Redesigning a nanobody against a YCII-related protein

The target is a YCII-related domain-containing protein from Bacillota: MILYAAILKTIDPKKDAEILDVHKAYLQKYIDEGKIFAKGPFTDHSGGLVIYKVDSYEEAKKLAENDPAVLEKSRTLTLKEWRSNIE

The starting nanobody binder, numbered sequentially: ELQLVESGGGLVQAGGSLTVSCAASGDIKRIFITGWSRQAPGKERELVAEILLNGSTYYADTVKGRFTISRDNAKNTLYLQMNSLKPEDTAMYYCAALVAVSSGKYAEHWGQGTQVTVSG

The predicted pose of the binder on its target:
């Protein structure tokens, strides 16, 4: 299936800590709506990965850019369309 | 602690316009989505509109093109401009907020509501 990988790199750790709960709550809302397939932090603490399950790149971009961590510029966003082998 | 207070409801004739407002006070820093829901007598509460932190909006199909949600961040006030009102828009209108709580969870908060009645 086609998924969308949002790679988040932490660039402002102080700001990131201030908004972490809001970032997680945002992700949880879209998990509850079935729009996030998987998410989690990288073990080296450099940031995290969010895998969106949505119908288009534009929808994925809208959700990823609205992530509080991206809006507050605590993390940078790289968004890739991913042709996964997941059924 | 978080308080949401709606105002601006009233009686309006079909085809008319009305703006309802929602003032937020208290613990507003943890709000990440705000919006409007409505409940008509004998029906379930339904989502009308939402606005995200960057200003992106979502509308129910029943109100698209007629209703506009907006936010004044300086006043911590949410608005719903309702145009081309129909009798079926008659409902109690609730302001709602999604609020981050501990451990990446969230809760939905809403106010007491403001009545909108469309006659004709």
């Amino acid at each position: 299936m086609i998924l969308y990988a949002a790679i988040l790199k932490t660039i402002d750790p102080k700001k990131d800590a201030e908004i972490l709960d809001v970032h997680k709550a945002y992700l949880q809302k879209y998990i509850d709506e079935g729009k996030i397939f998987a998410k989690g932090p990288f073990t080296d603490h450099s940031g995290g990965l969010v895998i969106y399950k949505v119908d288009s790149y534009e929808e994925a971009k809208k959700l990823a850019e609205n992530d509080p961590a991206v809006l507050e510029k605590s993390r940078t966003l790289t968004l890739k369309e991913w042709r996964s082998n997941i059924e | 602690e978080l308080q949401l207070v709606e105002s601006g409801g009233g009686l309006v004739q079909a085809g008319g316009s009305l703006t309802v407002s929602c003032a937020a006070s208290g613990d507003i820093k943890r709000i990440f989505i705000t919006g409007w829901s409505r409940q008509a007598p004998g029906k379930e509460r339904e989502l009308v509109a939402e606005i995200l932190l960057n200003g992106s909006t979502y509308y129910a199909d029943t109100v698209k093109g007629r209703f506009t949600i907006s936010r004044d961040n300086a006043k911590n006030t949410l608005y719903l401009q309702m145009n081309s009102l129909k009798p079926e828009d008659t409902a109690m209108y609730y302001c709602a907020a999604l609020v981050a709580v501990s451990s990446g969870k969230y809760a939905e908060h809403w106010g007491q509501g403001t009545q909108v009645t469309v006659s004709g």

All structures and binding effects here are computed predictions, not measurements.

Round 1. Problem: Binder Arg30 forms a salt bridge with target Asp21, while Tyr106 rests against target Gln28 and Lys29 and hydrogen-bonds to Asp32. Does changing arginine 30 to tyrosine and tyrosine 106 to histidine sacrifice binding strength? Solution: Yes, predicted strength falls, so the starting nanobody remains the working design. No reliable bound arrangement emerges, but losing a positive charge and shortening an aromatic side chain could each contribute.

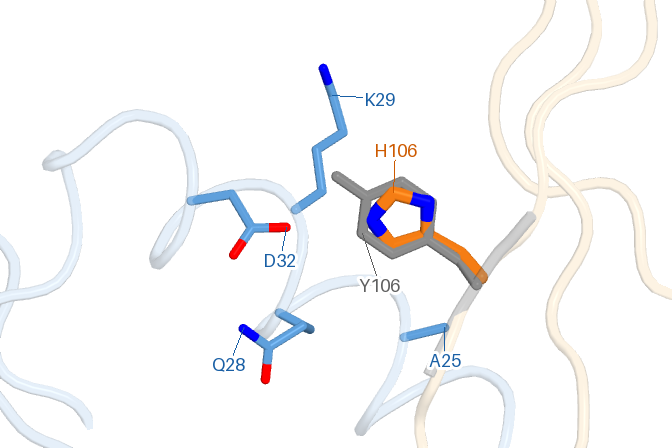
Binder tyrosine 106 to histidine, with the old side chain gray, the new one orange and target Gln28, Lys29 and Asp32 blue. These views use one predicted model apiece and draw its polar contacts as dashes; a bond that most other predictions lack is treated as absent in the text.

Round 2. Problem: Binder Asn54 hydrogen-bonds to target Asn66 and touches Leu71, and binder Tyr106 bonds to target Asp32. What does changing asparagine 54 to phenylalanine and tyrosine 106 to tryptophan mean for engagement? Solution: Weaker engagement is predicted, and both are dropped. The binder's placement is uncertain; plausibly neither ring can reproduce the original hydrogen bonds.

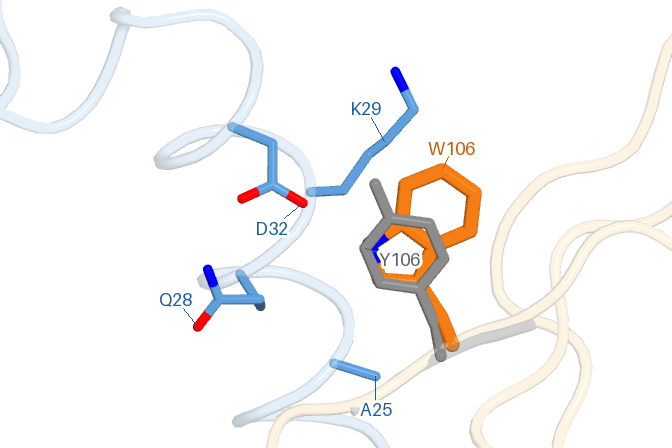
Tyrosine 106 to tryptophan, beside target Gln28, Lys29 and Asp32.

Round 3. Problem: Binder Phe32 nestles against target Ala25, Tyr26 and Lys29, and binder Ser56 hydrogen-bonds to target Asn66. Does changing phenylalanine 32 to tryptophan and serine 56 to valine compromise recognition? Solution: Yes, modelled recognition is compromised, and neither is kept. The new contacts are unclear, though tryptophan may crowd the helix and valine lacks serine's hydroxyl.

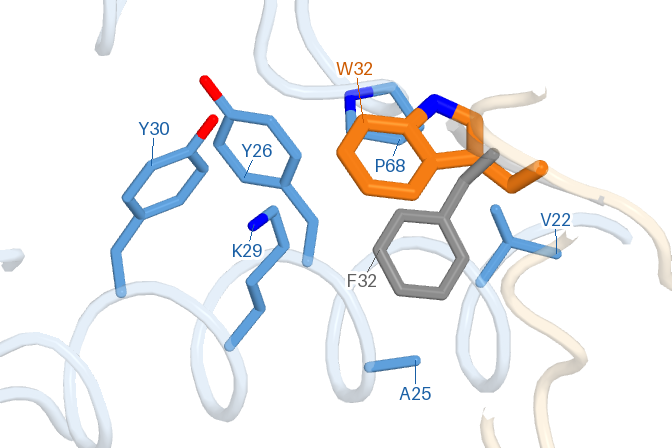
Phenylalanine 32 to tryptophan, with target Ala25, Tyr26 and Lys29.

Round 4. Problem: Binder Phe32 sits on that same helix, while Thr57 grazes target Lys62. How does changing phenylalanine 32 to tyrosine and threonine 57 to valine affect recognition? Solution: Predicted recognition suffers, so the working design stands. Without a dependable structure, one guess is that tyrosine's hydroxyl suits this packed spot poorly.

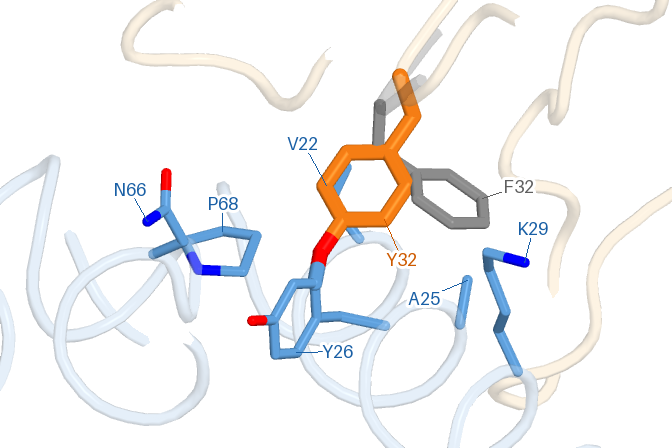
Phenylalanine 32 to tyrosine, near target Ala25, Tyr26 and Lys29.

Round 5. Problem: Binder Leu52 leans on target Asn66, and binder Tyr58 brushes target Lys62. Is changing leucine 52 to glycine and tyrosine 58 to aspartate harmful or helpful? Solution: Neither, by prediction, and the pair is not adopted. Gly52 scarcely reaches Asn66, while Asp58 forms a salt bridge with Lys62. The new attraction may offset the lost packing.

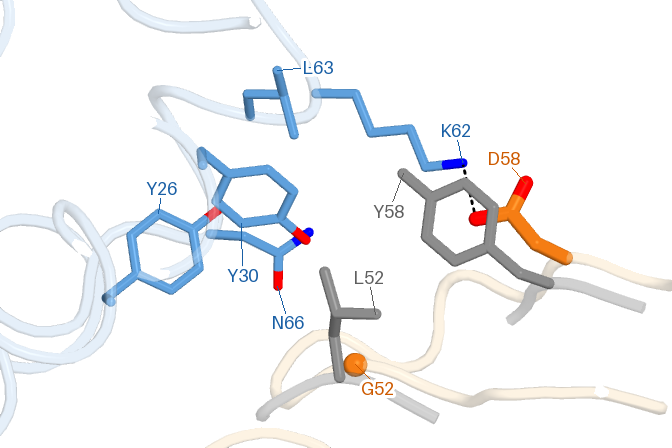
Leucine 52 to glycine and tyrosine 58 to aspartate, with target Lys62 and Asn66.

Round 6. Problem: Binder Ile33 presses on target Lys29, and binder Val101 skims target Asp21. Does changing isoleucine 33 to leucine and valine 101 to threonine sacrifice binding strength? Solution: No, predicted strength improves, and both enter the working design. Leu33 lightly touches target Lys29 and Tyr30, Thr101 still skims Asp21, and binder Glu50 now lies near the similarly charged target Glu33. These contacts do not explain the gain.

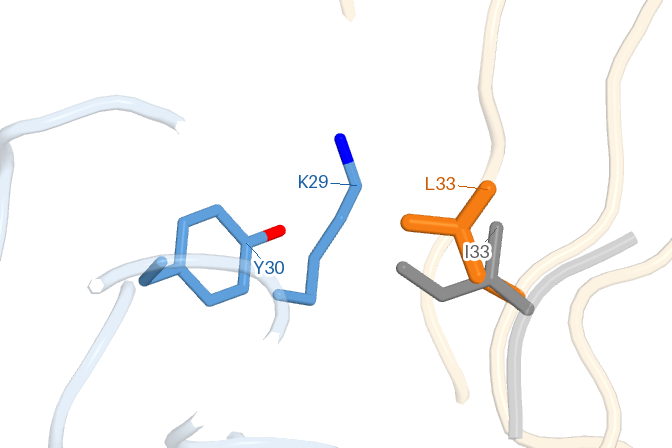
Isoleucine 33 to leucine, beside target Lys29 and Tyr30.

Round 7. Problem: Binder Leu52 and Leu53 rest on target Asn66 and Leu71, respectively. What happens to engagement on changing leucine 52 to phenylalanine and leucine 53 to glutamine? Solution: Stronger engagement is predicted, and both carry forward. Phe52 spreads across target Lys62, Leu63 and Asn66, while Gln53 only grazes Asn66 and Leu71. The broad ring may outweigh what is lost, including binder Glu50's salt bridge to target Lys29 and binder Asn54's packing against Leu71.

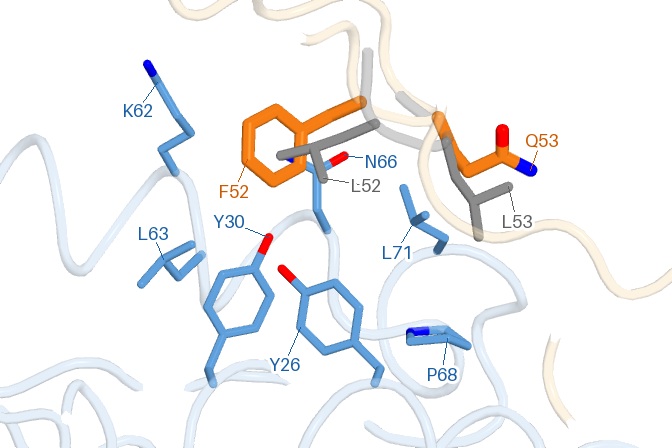
Leucine 52 to phenylalanine and leucine 53 to glutamine, with target Lys62, Leu63, Asn66 and Leu71.

Round 8. Problem: Binder Arg30 pairs with target Asp21, which binder Ser102 just reaches. Does changing arginine 30 to aspartate and serine 102 to tyrosine compromise recognition? Solution: Yes, predicted recognition drops sharply, and both are discarded. Asp30 lies near target Glu72, suggesting charge repulsion, and Tyr102 finds no stable partner. Binder Glu50 gains bonds to target Lys29 and Tyr30, but binder Phe32 loses its helix packing.

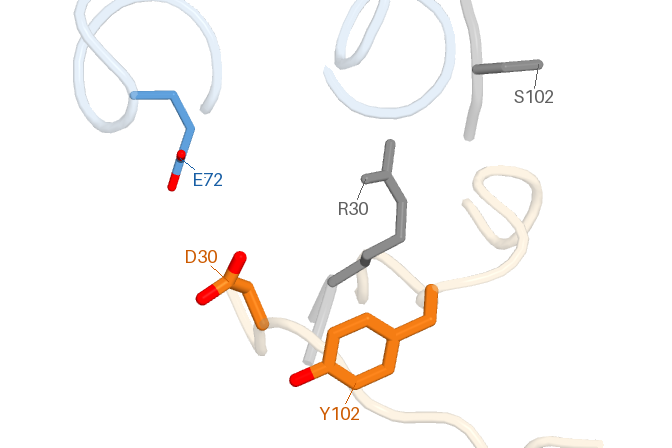
Arginine 30 to aspartate and serine 102 to tyrosine, with target Glu72 and the old binder overlaid on the new pose.

Round 9. Problem: Binder Arg30 pairs with target Asp21, and binder Phe32 covers target Ala25, Tyr26 and Lys29. How does recognition respond to changing arginine 30 to isoleucine and phenylalanine 32 to aspartate? Solution: Modelled recognition suffers badly, and neither stays. No convincing complex emerges, perhaps because a charge pair and a hydrophobic anchor disappear together.

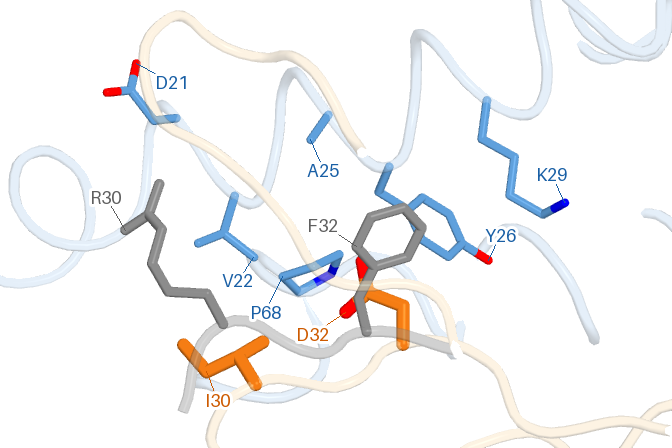
Phenylalanine 32 to aspartate and arginine 30 to isoleucine, with target Asp21, Ala25, Tyr26 and Lys29.

Round 10. Problem: Binder Phe52 covers target Lys62, Leu63 and Asn66, while binder Tyr106 meets target Gln28, Lys29 and Asp32. Is changing phenylalanine 52 to leucine and tyrosine 106 to valine harmful or helpful? Solution: Very harmful, the prediction says, so the working design holds. The geometry is unresolved, but smaller side chains would probably cover less of both helices.

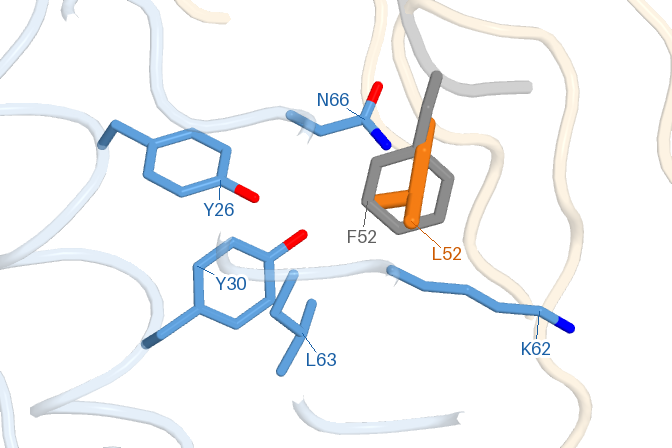
Phenylalanine 52 to leucine, near target Lys62, Leu63 and Asn66.

Round 11. Problem: Binder Ser56 touches target Lys62 and hydrogen-bonds to Asn66, while binder Ala100 sits against target Val22. Does changing serine 56 to tryptophan and alanine 100 to isoleucine sacrifice binding strength? Solution: Yes, computed strength falls steeply, and both are rejected. Trp56 touches Lys62 but loses the hydrogen bond, and Ile100 grazes target Glu18 and Ile19. The binder shifts, moving its Phe32 onto target Val22 and Pro68 and pairing its Arg30 with target Glu72. Added bulk may force the move.

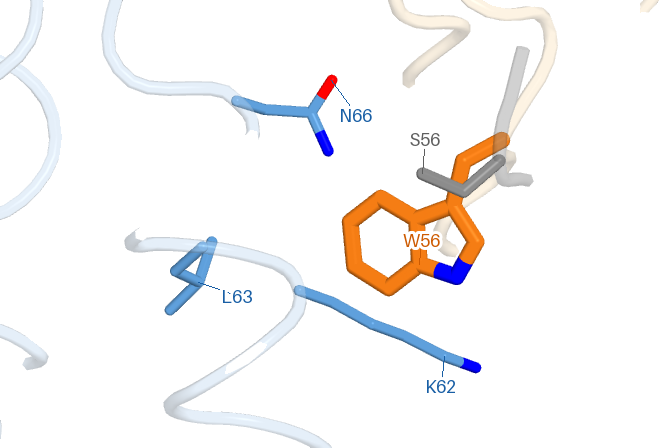
Serine 56 to tryptophan, with target Lys62, Leu63 and Asn66.

Round 12. Problem: Binder Thr101 brushes target Asp21, and binder Gly104 shares a backbone hydrogen bond with target Ala25. What follows for engagement from changing threonine 101 to histidine and glycine 104 to tyrosine? Solution: Much weaker engagement is expected, and neither is retained. His101 has no lasting contact, and Tyr104 meets target Ile19. The displaced binder gains contacts with target Tyr26 and Tyr30 but loses its Phe32 packing. Possibly the original fit leaves no room for a ring at 104.

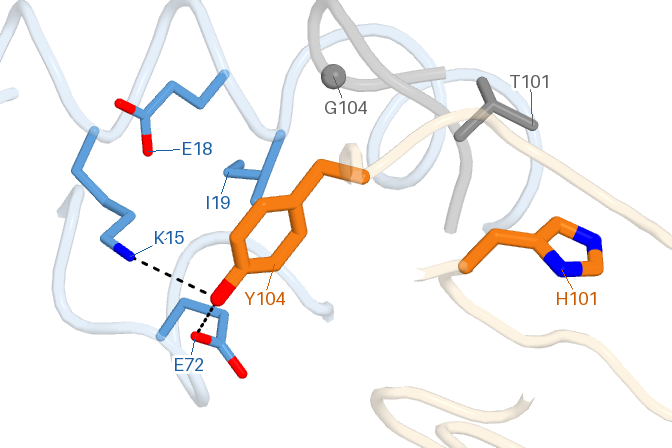
Glycine 104 to tyrosine and threonine 101 to histidine, with target Glu18 and Ile19 and the old binder overlaid on the new pose.

Round 13. Problem: Binder Ser102 skims target Asp21, while binder Tyr106 holds target Gln28, Lys29 and Asp32. Does changing serine 102 to glycine and tyrosine 106 to proline compromise recognition? Solution: Yes, predicted recognition declines, and the pair is dropped. Neither new residue keeps a steady contact, and binder Phe32 slides onto target Val22 and Pro68. Losing tyrosine's ring and hydroxyl may free the binder to shift.

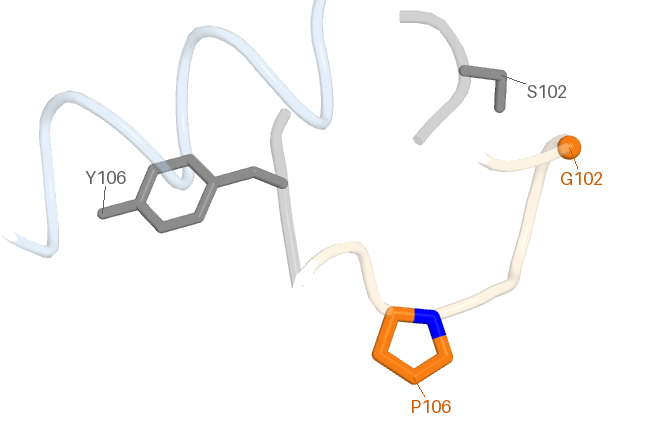
Tyrosine 106 to proline and serine 102 to glycine, with the old binder overlaid on the new pose.

Round 14. Problem: Binder Tyr58 now has no consistent partner, and Leu98 lies against target Lys29. How does changing tyrosine 58 to aspartate and leucine 98 to aspartate affect recognition? Solution: Predicted recognition improves, and both join the working design. Asp58 and Asp98 pack against target Lys62 and Lys29, respectively, each forming a salt bridge. Matching these positive charges likely outweighs the loss of binder Gly104's backbone bond.

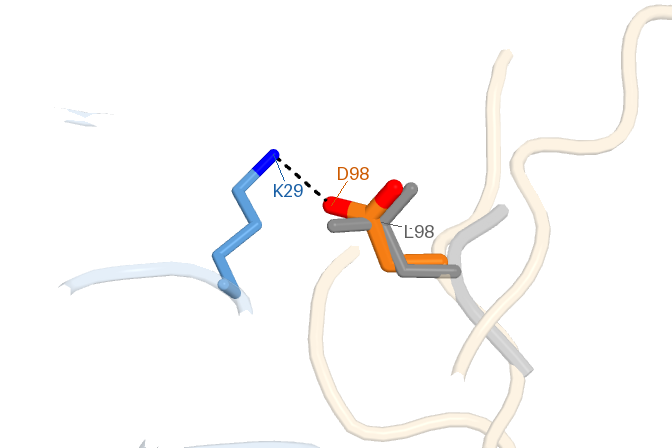
Leucine 98 to aspartate, beside target Lys29.

Round 15. Problem: Binder Phe52 spans target Lys62, Leu63 and Asn66, and binder Asp98 pairs with target Lys29. Is changing phenylalanine 52 to leucine and aspartate 98 to glycine harmful or helpful? Solution: It is predicted to be very harmful, so neither stays. Leu52 misses Leu63, Gly98 loses hold of Lys29, and binder Ser56 no longer bonds to Asn66. Reduced packing and lost polar contacts probably both matter.

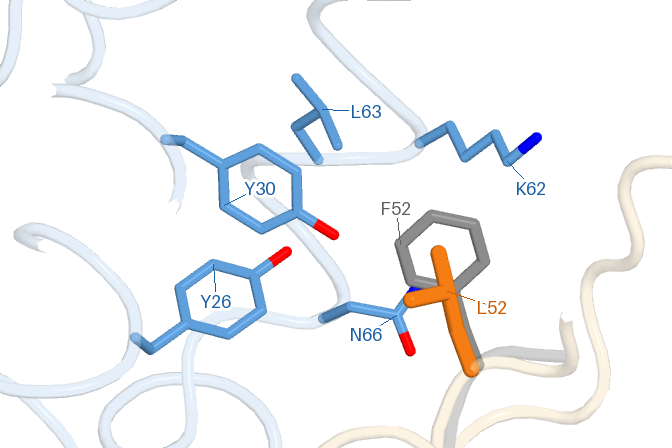
Phenylalanine 52 to leucine, with target Lys62, Leu63 and Asn66.

Round 16. Problem: Binder Phe52 covers that same patch, and Thr57 now makes a backbone hydrogen bond with target Lys62. Does changing phenylalanine 52 to isoleucine and threonine 57 to tyrosine sacrifice binding strength? Solution: Yes, much predicted strength is lost, and the working design is unchanged. The contacts cannot be trusted, though branched isoleucine may substitute poorly for a flat ring.

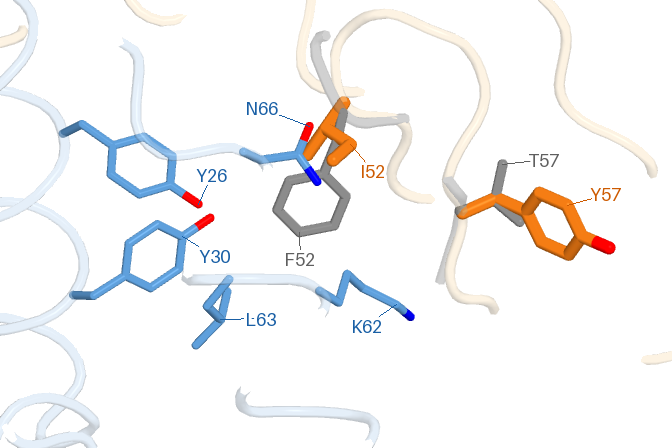
Phenylalanine 52 to isoleucine and threonine 57 to tyrosine, overlaid on the earlier pose near target Lys62, Leu63 and Asn66.

Round 17. Problem: Binder Asn54 hydrogen-bonds to target Asn66, while binder Gly104 skims target Asp21, Lys24, Ala25 and Gln28. What does changing asparagine 54 to aspartate and glycine 104 to leucine do to engagement? Solution: Far weaker engagement is predicted, and both are set aside. No placement is reliable; aspartate's lack of a side-chain hydrogen-bond donor or leucine's bulk could be responsible.

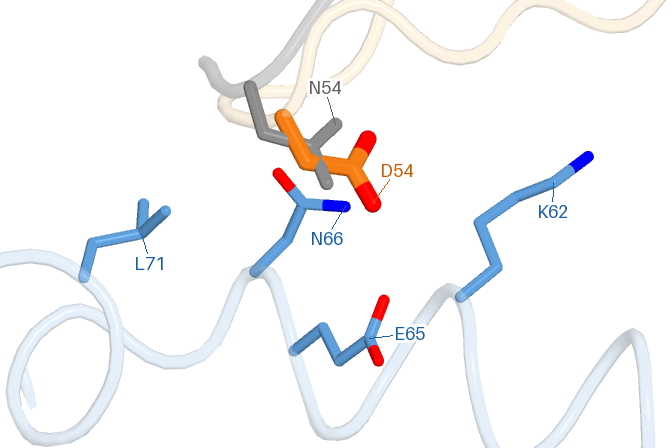
Asparagine 54 to aspartate, overlaid on the earlier pose near target Glu65, Asn66 and Leu71.

Round 18. Problem: Binder Phe52 lies across target Lys62, Leu63 and Asn66, and binder Gln53 now rests on target Leu71. Does changing phenylalanine 52 to glycine and glutamine 53 to leucine compromise recognition? Solution: Yes, modelled recognition is severely compromised, and neither is kept. Gly52 hardly reaches Asn66. Leu53 retains Leu71 and adds a backbone bond to Asn66, and binder Asn54 and Gly104 regain earlier contacts, apparently too little to replace the ring.

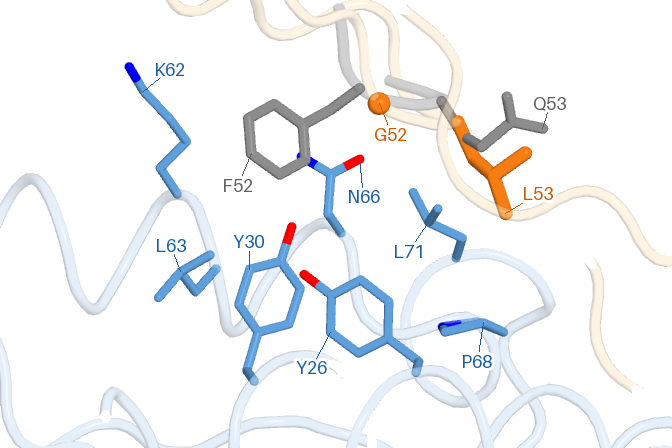
Phenylalanine 52 to glycine and glutamine 53 to leucine, with target Lys62, Leu63, Asn66 and Leu71.

Round 19. Problem: Binder Ser103 and Lys105 lightly touch target Asp21 and Ala25, respectively. How does recognition fare on changing serine 103 to aspartate and lysine 105 to arginine? Solution: Predicted recognition looks essentially the same, and the working design stands. Asp103 has no steady partner and Arg105 still grazes Ala25, suggesting both positions are peripheral.

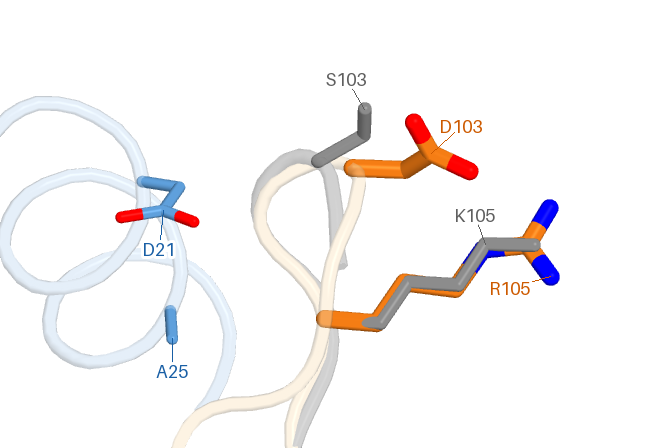
Lysine 105 to arginine and serine 103 to aspartate, with target Asp21 and Ala25.

The best design combines the replacements from rounds 6, 7 and 14, and is predicted to bind far better than the start, with a confidently modelled interface: ELQLVESGGGLVQAGGSLTVSCAASGDIKRIFLTGWSRQAPGKERELVAEIFQNGSTDYADTVKGRFTISRDNAKNTLYLQMNSLKPEDTAMYYCAADVATSSGKYAEHWGQGTQVTVSG

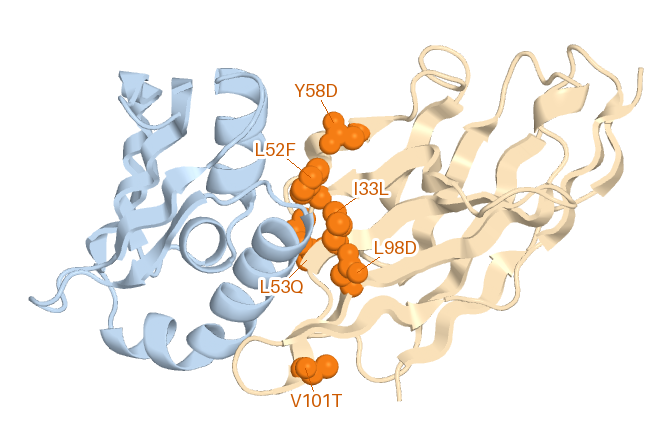
The final complex, with the target pale blue, the binder pale orange and the replaced side chains as orange spheres.

The predictions favor a binder that grips two helical stretches with aromatic rings and offers each an acidic partner for its lysine. On one, binder Phe32 covers target Ala25, Tyr26 and Lys29, binder Tyr106 reaches target Gln28, Lys29 and Asp32, and binder Asp98 pairs with Lys29. On the other, binder Phe52 spans target Lys62, Leu63 and Asn66, binder Asp58 pairs with Lys62, and the binder's small polar Asn54 and Ser56 hydrogen-bond to Asn66.

Because replacements come in pairs, individual roles remain inferences. Still, the predictions argue against exchanging the binder's rings at 32, 52 and 106, removing the charge at 98, replacing Arg30 or Asn54, or adding bulk at 56, 100 and 104.